# Mutational analysis of a minibinder against DNA ligase

Target sequence, DNA ligase: MKELLEVKKIFDSLASTSSRKEKERILEKYKNNRMFVECLQFLLDSNILTGISKNKICKNLNNTSHNELENIYDMLDYLIKNNTGRNIDVKTIQVFASKDEKLKDFIFNLATKSIKLGITYKTVDKIMPGLII

Starting minibinder, 85 residues: MTEEEKKEIEKLLRRARKQKYVYNKILDVFEAGSDDPDDEDVKYYLKYLGIDLDDYKKKNKEIIKRIRKIIKALEKVIEELEELQ

The site consists largely of target loops. Helix 1 of the binder lies against the target segments Leu43 to Gly51 and Lys113 to Ile119. Helix 2 and the loop before it meet target Arg20 and Thr120 to Thr123, while helix 4 reaches target Lys56.

All structures and outcomes described here are computational predictions, evaluated at the interface, and none is measured. Each step makes one or more mutations in the incumbent, the best binder so far, and mutations are carried forward only where stated.

## Helix 1 and the flanking salt bridges

Step 1 introduces Ala32→Arg, which is predicted to be very harmful. The alanine, late in helix 1, only grazes target Gly118, and with arginine the binder cannot be placed reliably. A long, positive side chain may fit poorly so close to the target backbone and near target Lys116.

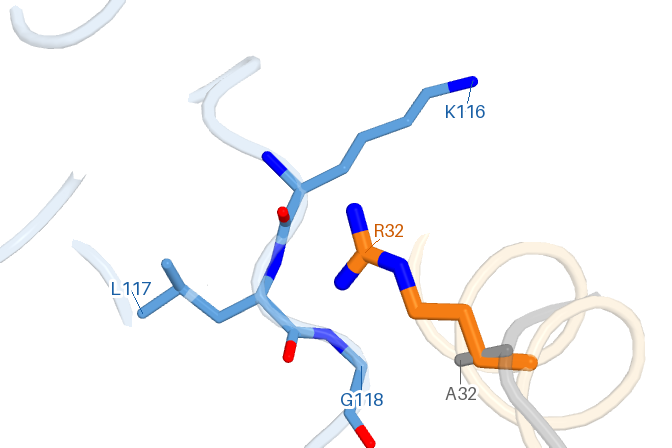
Ala32→Arg beside target Lys116, Leu117 and Gly118, with the old side chain in gray, the new one in orange and target residues in blue. These views use one predicted model apiece and draw its polar contacts as dashes; the description keeps to bonds found in a majority of the models.

Step 2 combines Lys25→Tyr, Asp41→Glu and Glu82→Tyr, and predicted affinity falls sharply. In the incumbent, Lys25 hydrogen bonds to the backbone of target Ile115, and Glu82 forms a salt bridge with target Lys56. Binder Asp41, on helix 2, pairs with target Arg20 and hydrogen bonds to target Thr120 and Thr123. The variant has no dependable binding mode. Even the extra methylene of glutamate could upset such a network, but the three effects cannot be separated.

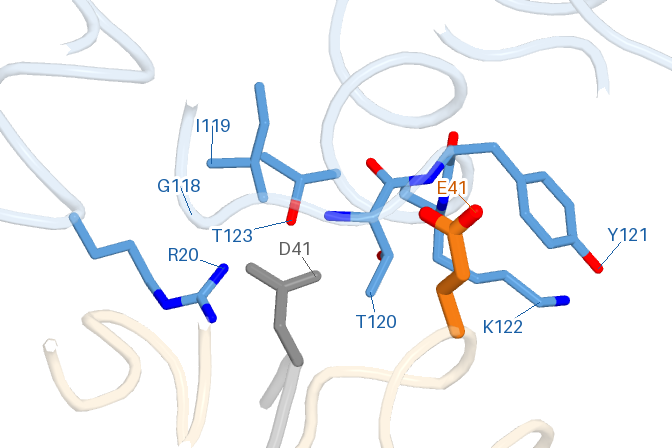
Asp41→Glu among target Arg20, Ile119, Thr120 and Thr123.

With Arg17→Ser in step 3, the design is predicted to bind more weakly. The arginine, on helix 1, rests against target Gly51 and lies near the like charge of target Lys56. Serine removes that possible repulsion, yet leaves the binder's position uncertain, suggesting that the long side chain's packing outweighs its electrostatic cost.

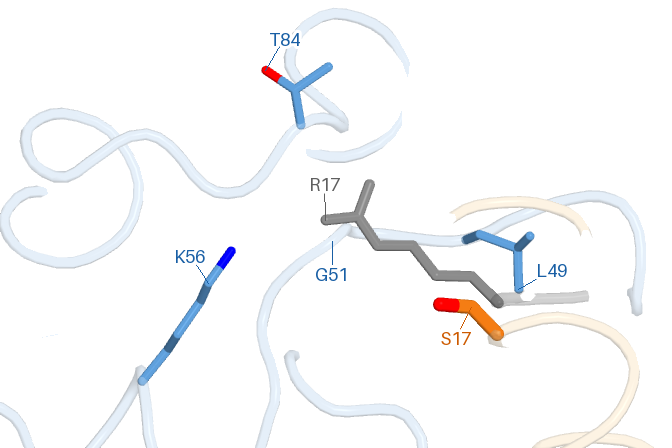
Arg17→Ser near target Leu49, Gly51 and Lys56.

Step 4, Lys18→Tyr, makes the design much less likely to bind, by the model. This helix 1 lysine lies along target Ser46 and hydrogen bonds to target Asn47. No well-defined complex emerges with tyrosine, perhaps because a rigid ring cannot follow the polar loop as a flexible chain does.

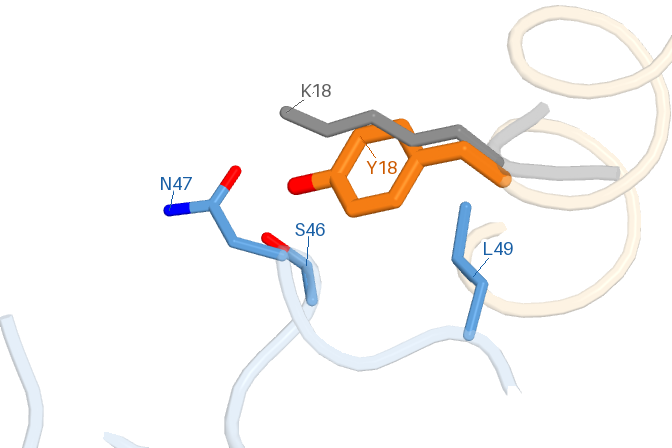
Lys18→Tyr beside target Ser46, Asn47 and Leu49.

In step 5, Asn24→Lys, Lys25→Asn and Ile71→Val together decrease predicted affinity. Of the original binder residues, only Lys25 has a persistent contact, its hydrogen bond to the backbone of target Ile115. The variant's placement is unresolved, so the cause could be the shorter side chain at 25, the new charge beside it or altered packing of helix 4 around position 71.

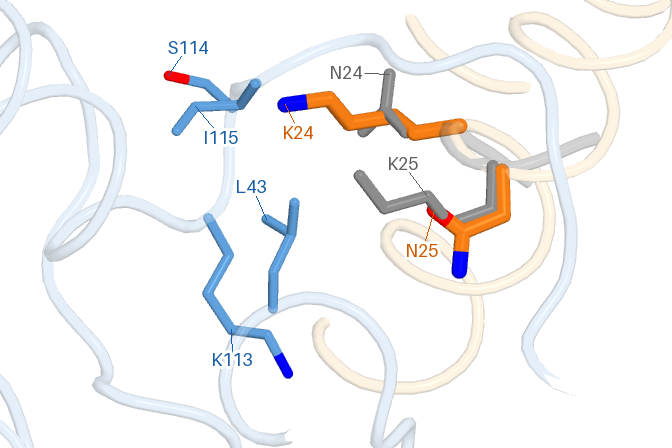
Lys25→Asn and Asn24→Lys with target Leu43, Lys113, Ser114 and Ile115.

Step 6 makes Glu31→Asp, Asp39→Glu and Tyr45→Ser, a set predicted to be strongly harmful. Beforehand, binder Glu31 brushes target Lys116, binder Asp39 forms a salt bridge from the loop to target Arg20, and binder Tyr45 leans on target Thr120. Afterwards, no trustworthy arrangement is found. Both acids keep their charge, so altered reach or loss of the helix 2 ring may be responsible.

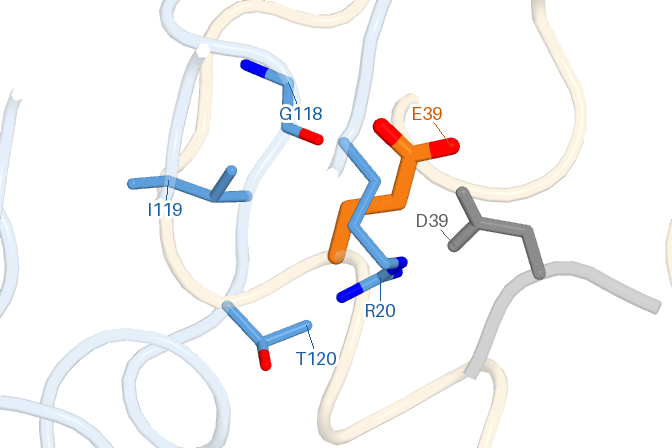
Asp39→Glu near target Arg20, Gly118, Ile119 and Thr120.

Step 7 tests Tyr21→Ala, and predicted affinity decreases greatly. From the middle of helix 1, the tyrosine hydrogen bonds to the backbone of target Leu43 and Leu44 and nestles against target Ser46, Leu49 and Lys113. Alanine offers neither ring nor hydroxyl, and the complex becomes ill defined. The tyrosine probably serves as an anchor, combining broad packing with a polar tip that reaches the main chain.

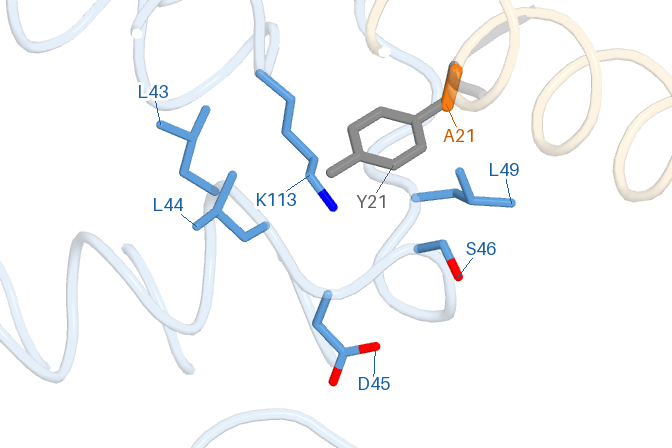
Tyr21→Ala among target Leu43, Leu44, Ser46, Leu49 and Lys113.

After Lys25→Gln in step 8, the design is predicted to bind far more tightly. The lysine's hydrogen bond to the backbone of target Ile115 disappears, and glutamine makes only glancing contact with target Leu44 and Ile119. These contacts do not explain the gain. One possibility is that a neutral side chain of this length is easier to bury near the target's hydrophobic residues and lysines. Asparagine is also neutral, but it is shorter and came with two other mutations in step 5. The Gln25 variant becomes the incumbent.

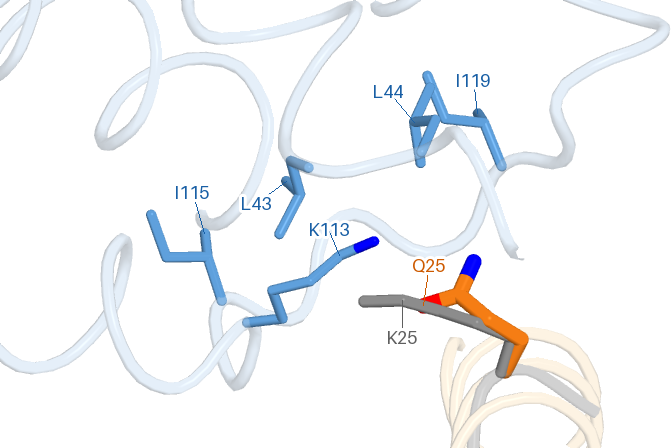
Lys25→Gln with target Leu44, Lys113, Ile115 and Ile119.

## The binder's outer surface

Step 9 combines Arg15→Glu, Asp35→Thr and Lys47→Glu and is predicted to be harmful. These positions, in helix 1, the following loop and helix 2, have no lasting contact with the target before or after mutation. The contacts therefore offer no explanation, although a change in the binder's own charge balance or conformation is conceivable.

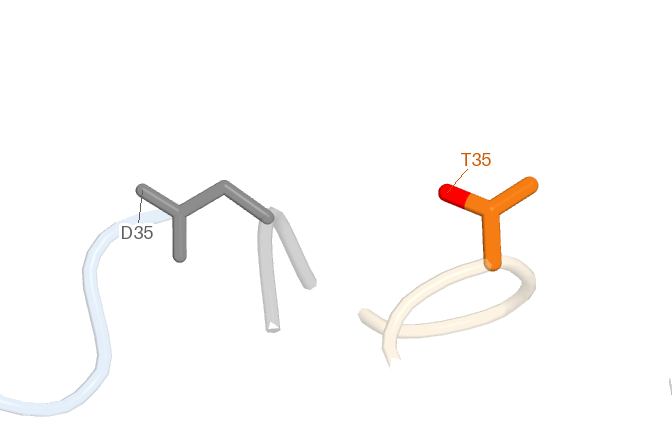
Asp35→Thr, with no target residue near enough to be drawn.

Glu79→Asp, in step 10, is predicted to be harmless but brings no clear gain. Neither acid engages the target from this helix 4 position, which is consistent with the indifference to length. The incumbent keeps Glu79.

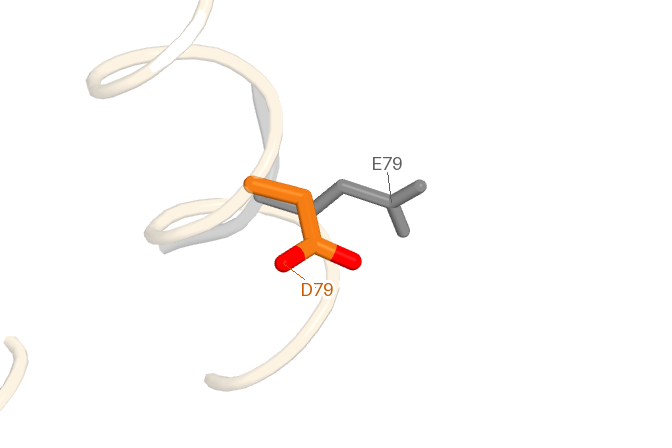
Glu79→Asp, with no target residue in drawing range.

## Around the target's Lys116 to Thr123 segment

Step 11 brings together Val29→Ile, Tyr45→Phe and Glu82→Gln, and the design is predicted to bind much more weakly. In the incumbent, Val29 touches target Ile119, Tyr45 touches target Thr120, and Glu82 pairs with target Lys56. The mutations only add a carbon, remove a hydroxyl and neutralize a charge, yet the binder no longer settles into a clear position. Loss of the salt bridge is a plausible contributor, though it is not isolated here.

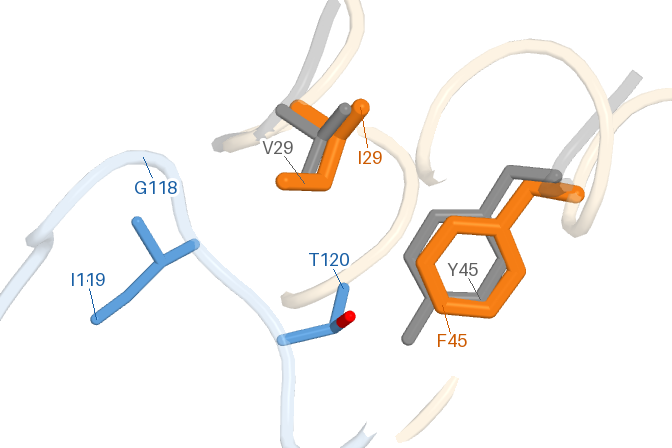
Val29→Ile and Tyr45→Phe beside target Gly118, Ile119 and Thr120.

Step 12, Glu40→Ile, leaves predicted affinity essentially unchanged. The glutamate, at the start of helix 2, skims target Arg20 and Lys126, whereas isoleucine lies against target Lys122, presumably along its hydrocarbon stem. Weak electrostatic attraction may be traded for packing of similar value. The mutation is not adopted at this step.

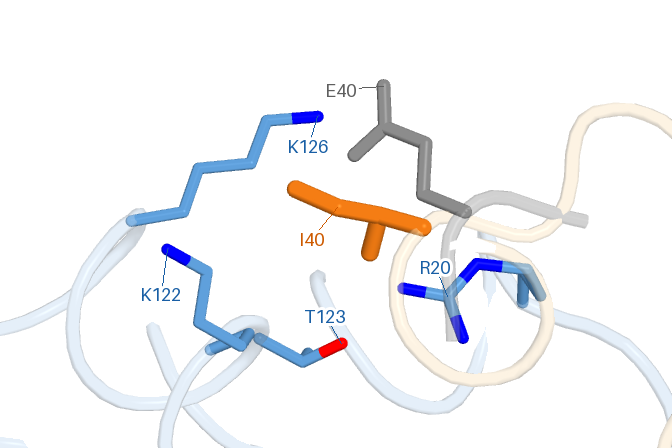
Glu40→Ile with target Arg20, Lys122, Thr123 and Lys126.

In step 13, Asp41→Gln causes predicted affinity to fall steeply. The aspartate pairs with target Arg20, sits against target Ile119, and hydrogen bonds to target Thr123 and to both backbone and side chain of target Thr120. With glutamine, the bound geometry is in doubt. A short carboxylate appears well suited to these clustered donors at the start of a target helix, and a longer, neutral amide probably cannot reproduce the fit.

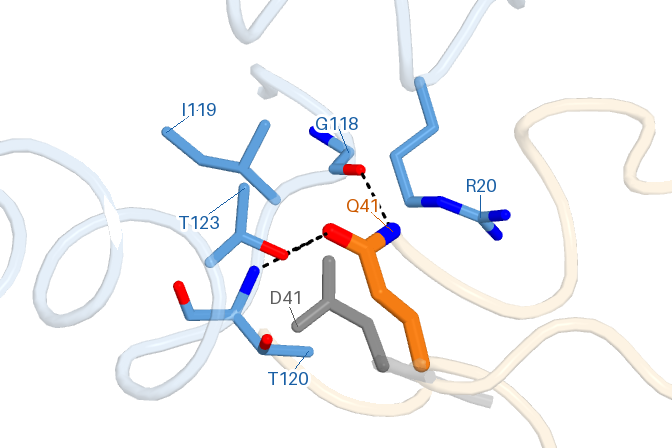
Asp41→Gln among target Arg20, Ile119, Thr120 and Thr123.

Step 14 introduces Asp28→Tyr, and the design is less likely to bind, by the model. The helix 1 aspartate contacts target Lys116 and hydrogen bonds to the backbone of target Leu117 and Gly118. Tyrosine loses those bonds, although it keeps the contact with target Lys116 and adds one with target Ser114, while binder Tyr21 gains packing against target Leu44. The extra packing apparently does not replace a carboxylate that satisfies the loop's backbone amides.

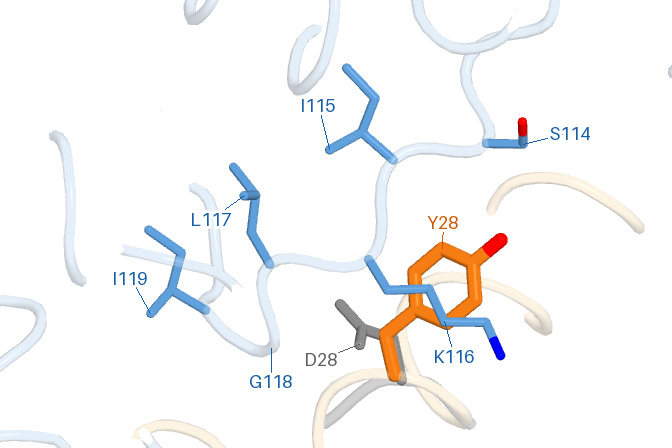
Asp28→Tyr along target Ser114, Lys116, Leu117 and Gly118.

Step 15 applies Arg17→Thr, Tyr21→Trp and Asp41→Tyr, which together are predicted to be severely harmful. They replace the binder residues that rest on target Gly51, bond to the backbone of target Leu43 and Leu44, and engage target Thr120 and Thr123. No convincing complex results. Each position has already proved sensitive to a single mutation, so this step cannot show whether tryptophan alone would be tolerated at 21.

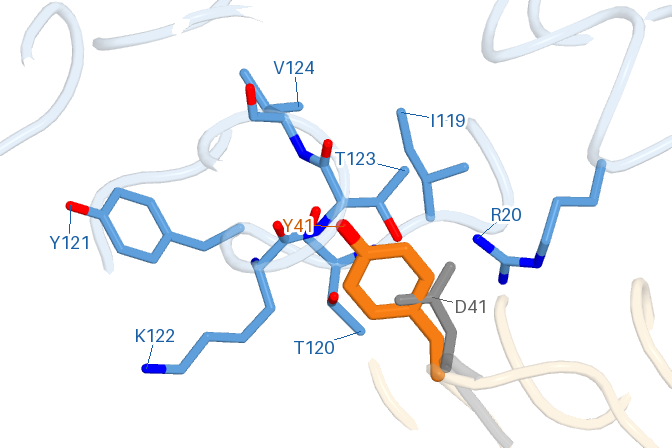
Asp41→Tyr with target Arg20, Ile119, Thr120 and Thr123.

## Helix 4 and target Lys56

With Glu82→Trp in step 16, predicted affinity decreases by a wide margin. The glutamate's salt bridge to target Lys56 gives way to marginal contacts between the indole and target Lys56, Thr84 and Gly85. This edge of the site seems to reward complementary charge over bulk, a reading that also fits steps 2 and 11, where the same acid is removed alongside other mutations.

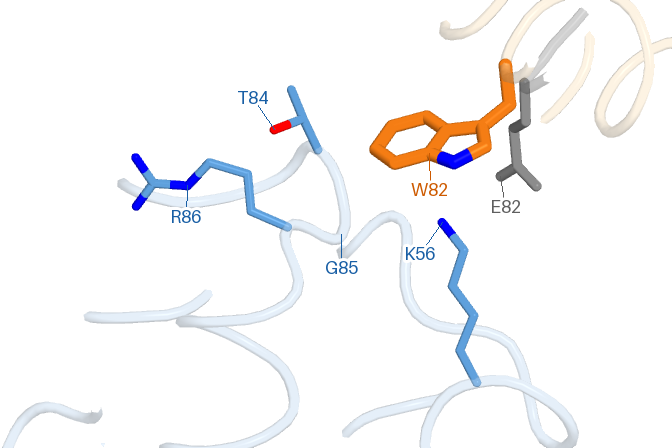
Glu82→Trp near target Lys56, Thr84, Gly85 and Arg86.

## Helices 1 and 2 and their connecting loop

Step 17 combines Ala32→Asn, Glu40→Ile and Asp52→Ser, and predicted affinity rises. Where the alanine grazes target Ser18 and Gly118, asparagine lightly meets target Lys23, Lys116 and Gly118. Isoleucine again exchanges faint contacts with target Arg20 and Lys126 for packing against target Lys122, and binder loop position 52 stays out of the interface. Elsewhere, binder Ser34 and Asp36 come to rest against target Arg20.

A better-seated loop may underlie the gain, but no single mutation can be credited, and Glu40→Ile alone made no clear difference in step 12. All three join Gln25 in the new incumbent.

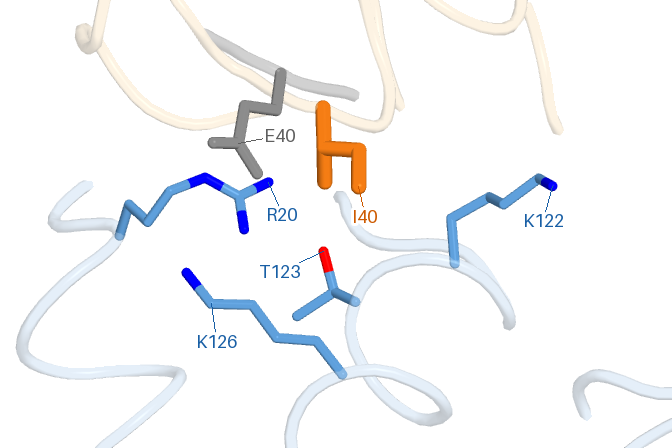
Glu40→Ile beside target Arg20, Lys122, Thr123 and Lys126.

Step 18, Tyr45→Met, is predicted to be helpful. The tyrosine lies against target Thr120, whereas methionine has no consistent target contact, and binder Gln25 now meets that threonine instead. Target Arg20 changes partners, forming a salt bridge with binder Asp36 in place of those with binder Asp39 and Asp41, though it now packs against Asp39. Binder Val29 loses its contact with target Ile119.

The benefit thus appears indirect, with a flexible, hydrophobic side chain perhaps allowing its neighbors to settle differently. Serine and phenylalanine appear at this position only in combinations, so they offer no clean comparison. Met45 is carried forward.

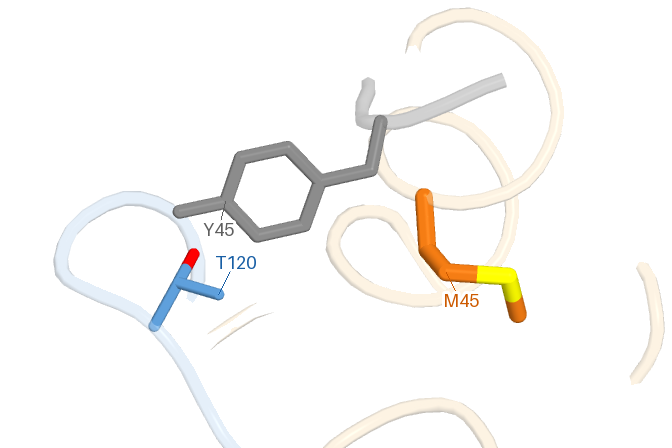
Ty​r45→Met beside target Thr120.

Step 19 makes Ile26→Ala, and predicted affinity stays about level. Neither side chain holds a target contact from this helix 1 position, but the surroundings shift. Target Arg20 returns to salt bridges with binder Asp39 and Asp41 at the expense of Asp36, binder Val29 regains target Ile119, and binder Tyr21 loses its packing against target Leu44. The two arrangements may be of similar worth, which cautions against attributing step 18 to the salt bridge exchange alone. The incumbent retains Ile26.

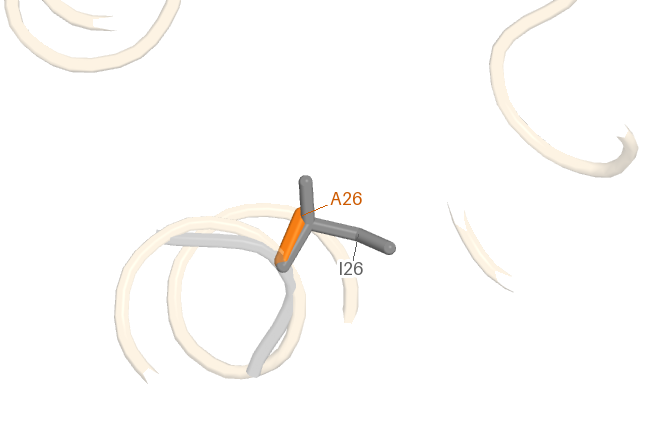
Ile26→Ala, with no target residue close enough to show.

## The interface as a whole

The best design overall is that of step 18. It carries Lys25→Gln, Ala32→Asn, Glu40→Ile, Tyr45→Met and Asp52→Ser, and it is predicted to bind far more tightly than the starting minibinder.

Final sequence: MTEEEKKEIEKLLRRARKQKYVYNQILDVFENGSDDPDDIDVKYMLKYLGISLDDYKKKNKEIIKRIRKIIKALEKVIEELEELQ

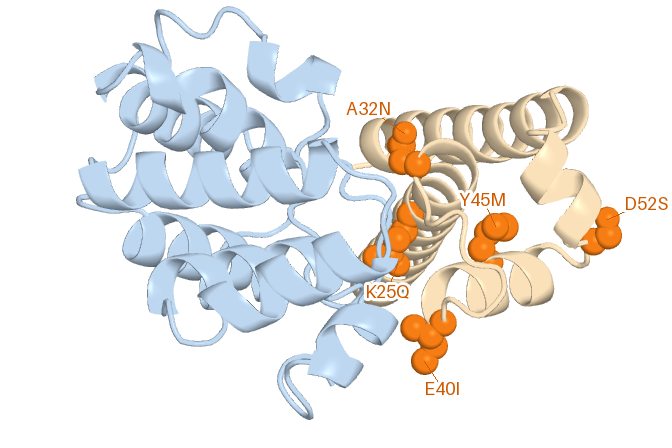
The final complex, with the target in pale blue, the binder in pale orange and side chains that differ from the start as orange spheres.

The predictions favor a binder that satisfies this target's exposed backbone and meets its basic residues with well-placed acids. On the binder, that means tyrosine at 21 for the backbone of target Leu43 and Leu44, aspartate at 28 for the backbone of target Leu117 and Gly118, aspartate at 41 for target Thr120 and Thr123, and glutamate at 82 for target Lys56. An acidic binder loop accommodates target Arg20 in more than one way. Positive residues also have a place, since the long side chains of binder Arg17 and Lys18 are preferred over the replacements tried beside target Ser46 to Gly51.

The predicted gains come from neutral glutamine at binder position 25, methionine at 45, and Asn32, Ile40 and Ser52 as a group. The predictions disfavor truncating binder Arg17 or Tyr21, placing arginine at 32, replacing the short acid at 41, and putting the tested aromatic rings at 18, 28 or 82, where precise polar contacts appear to matter more than added surface.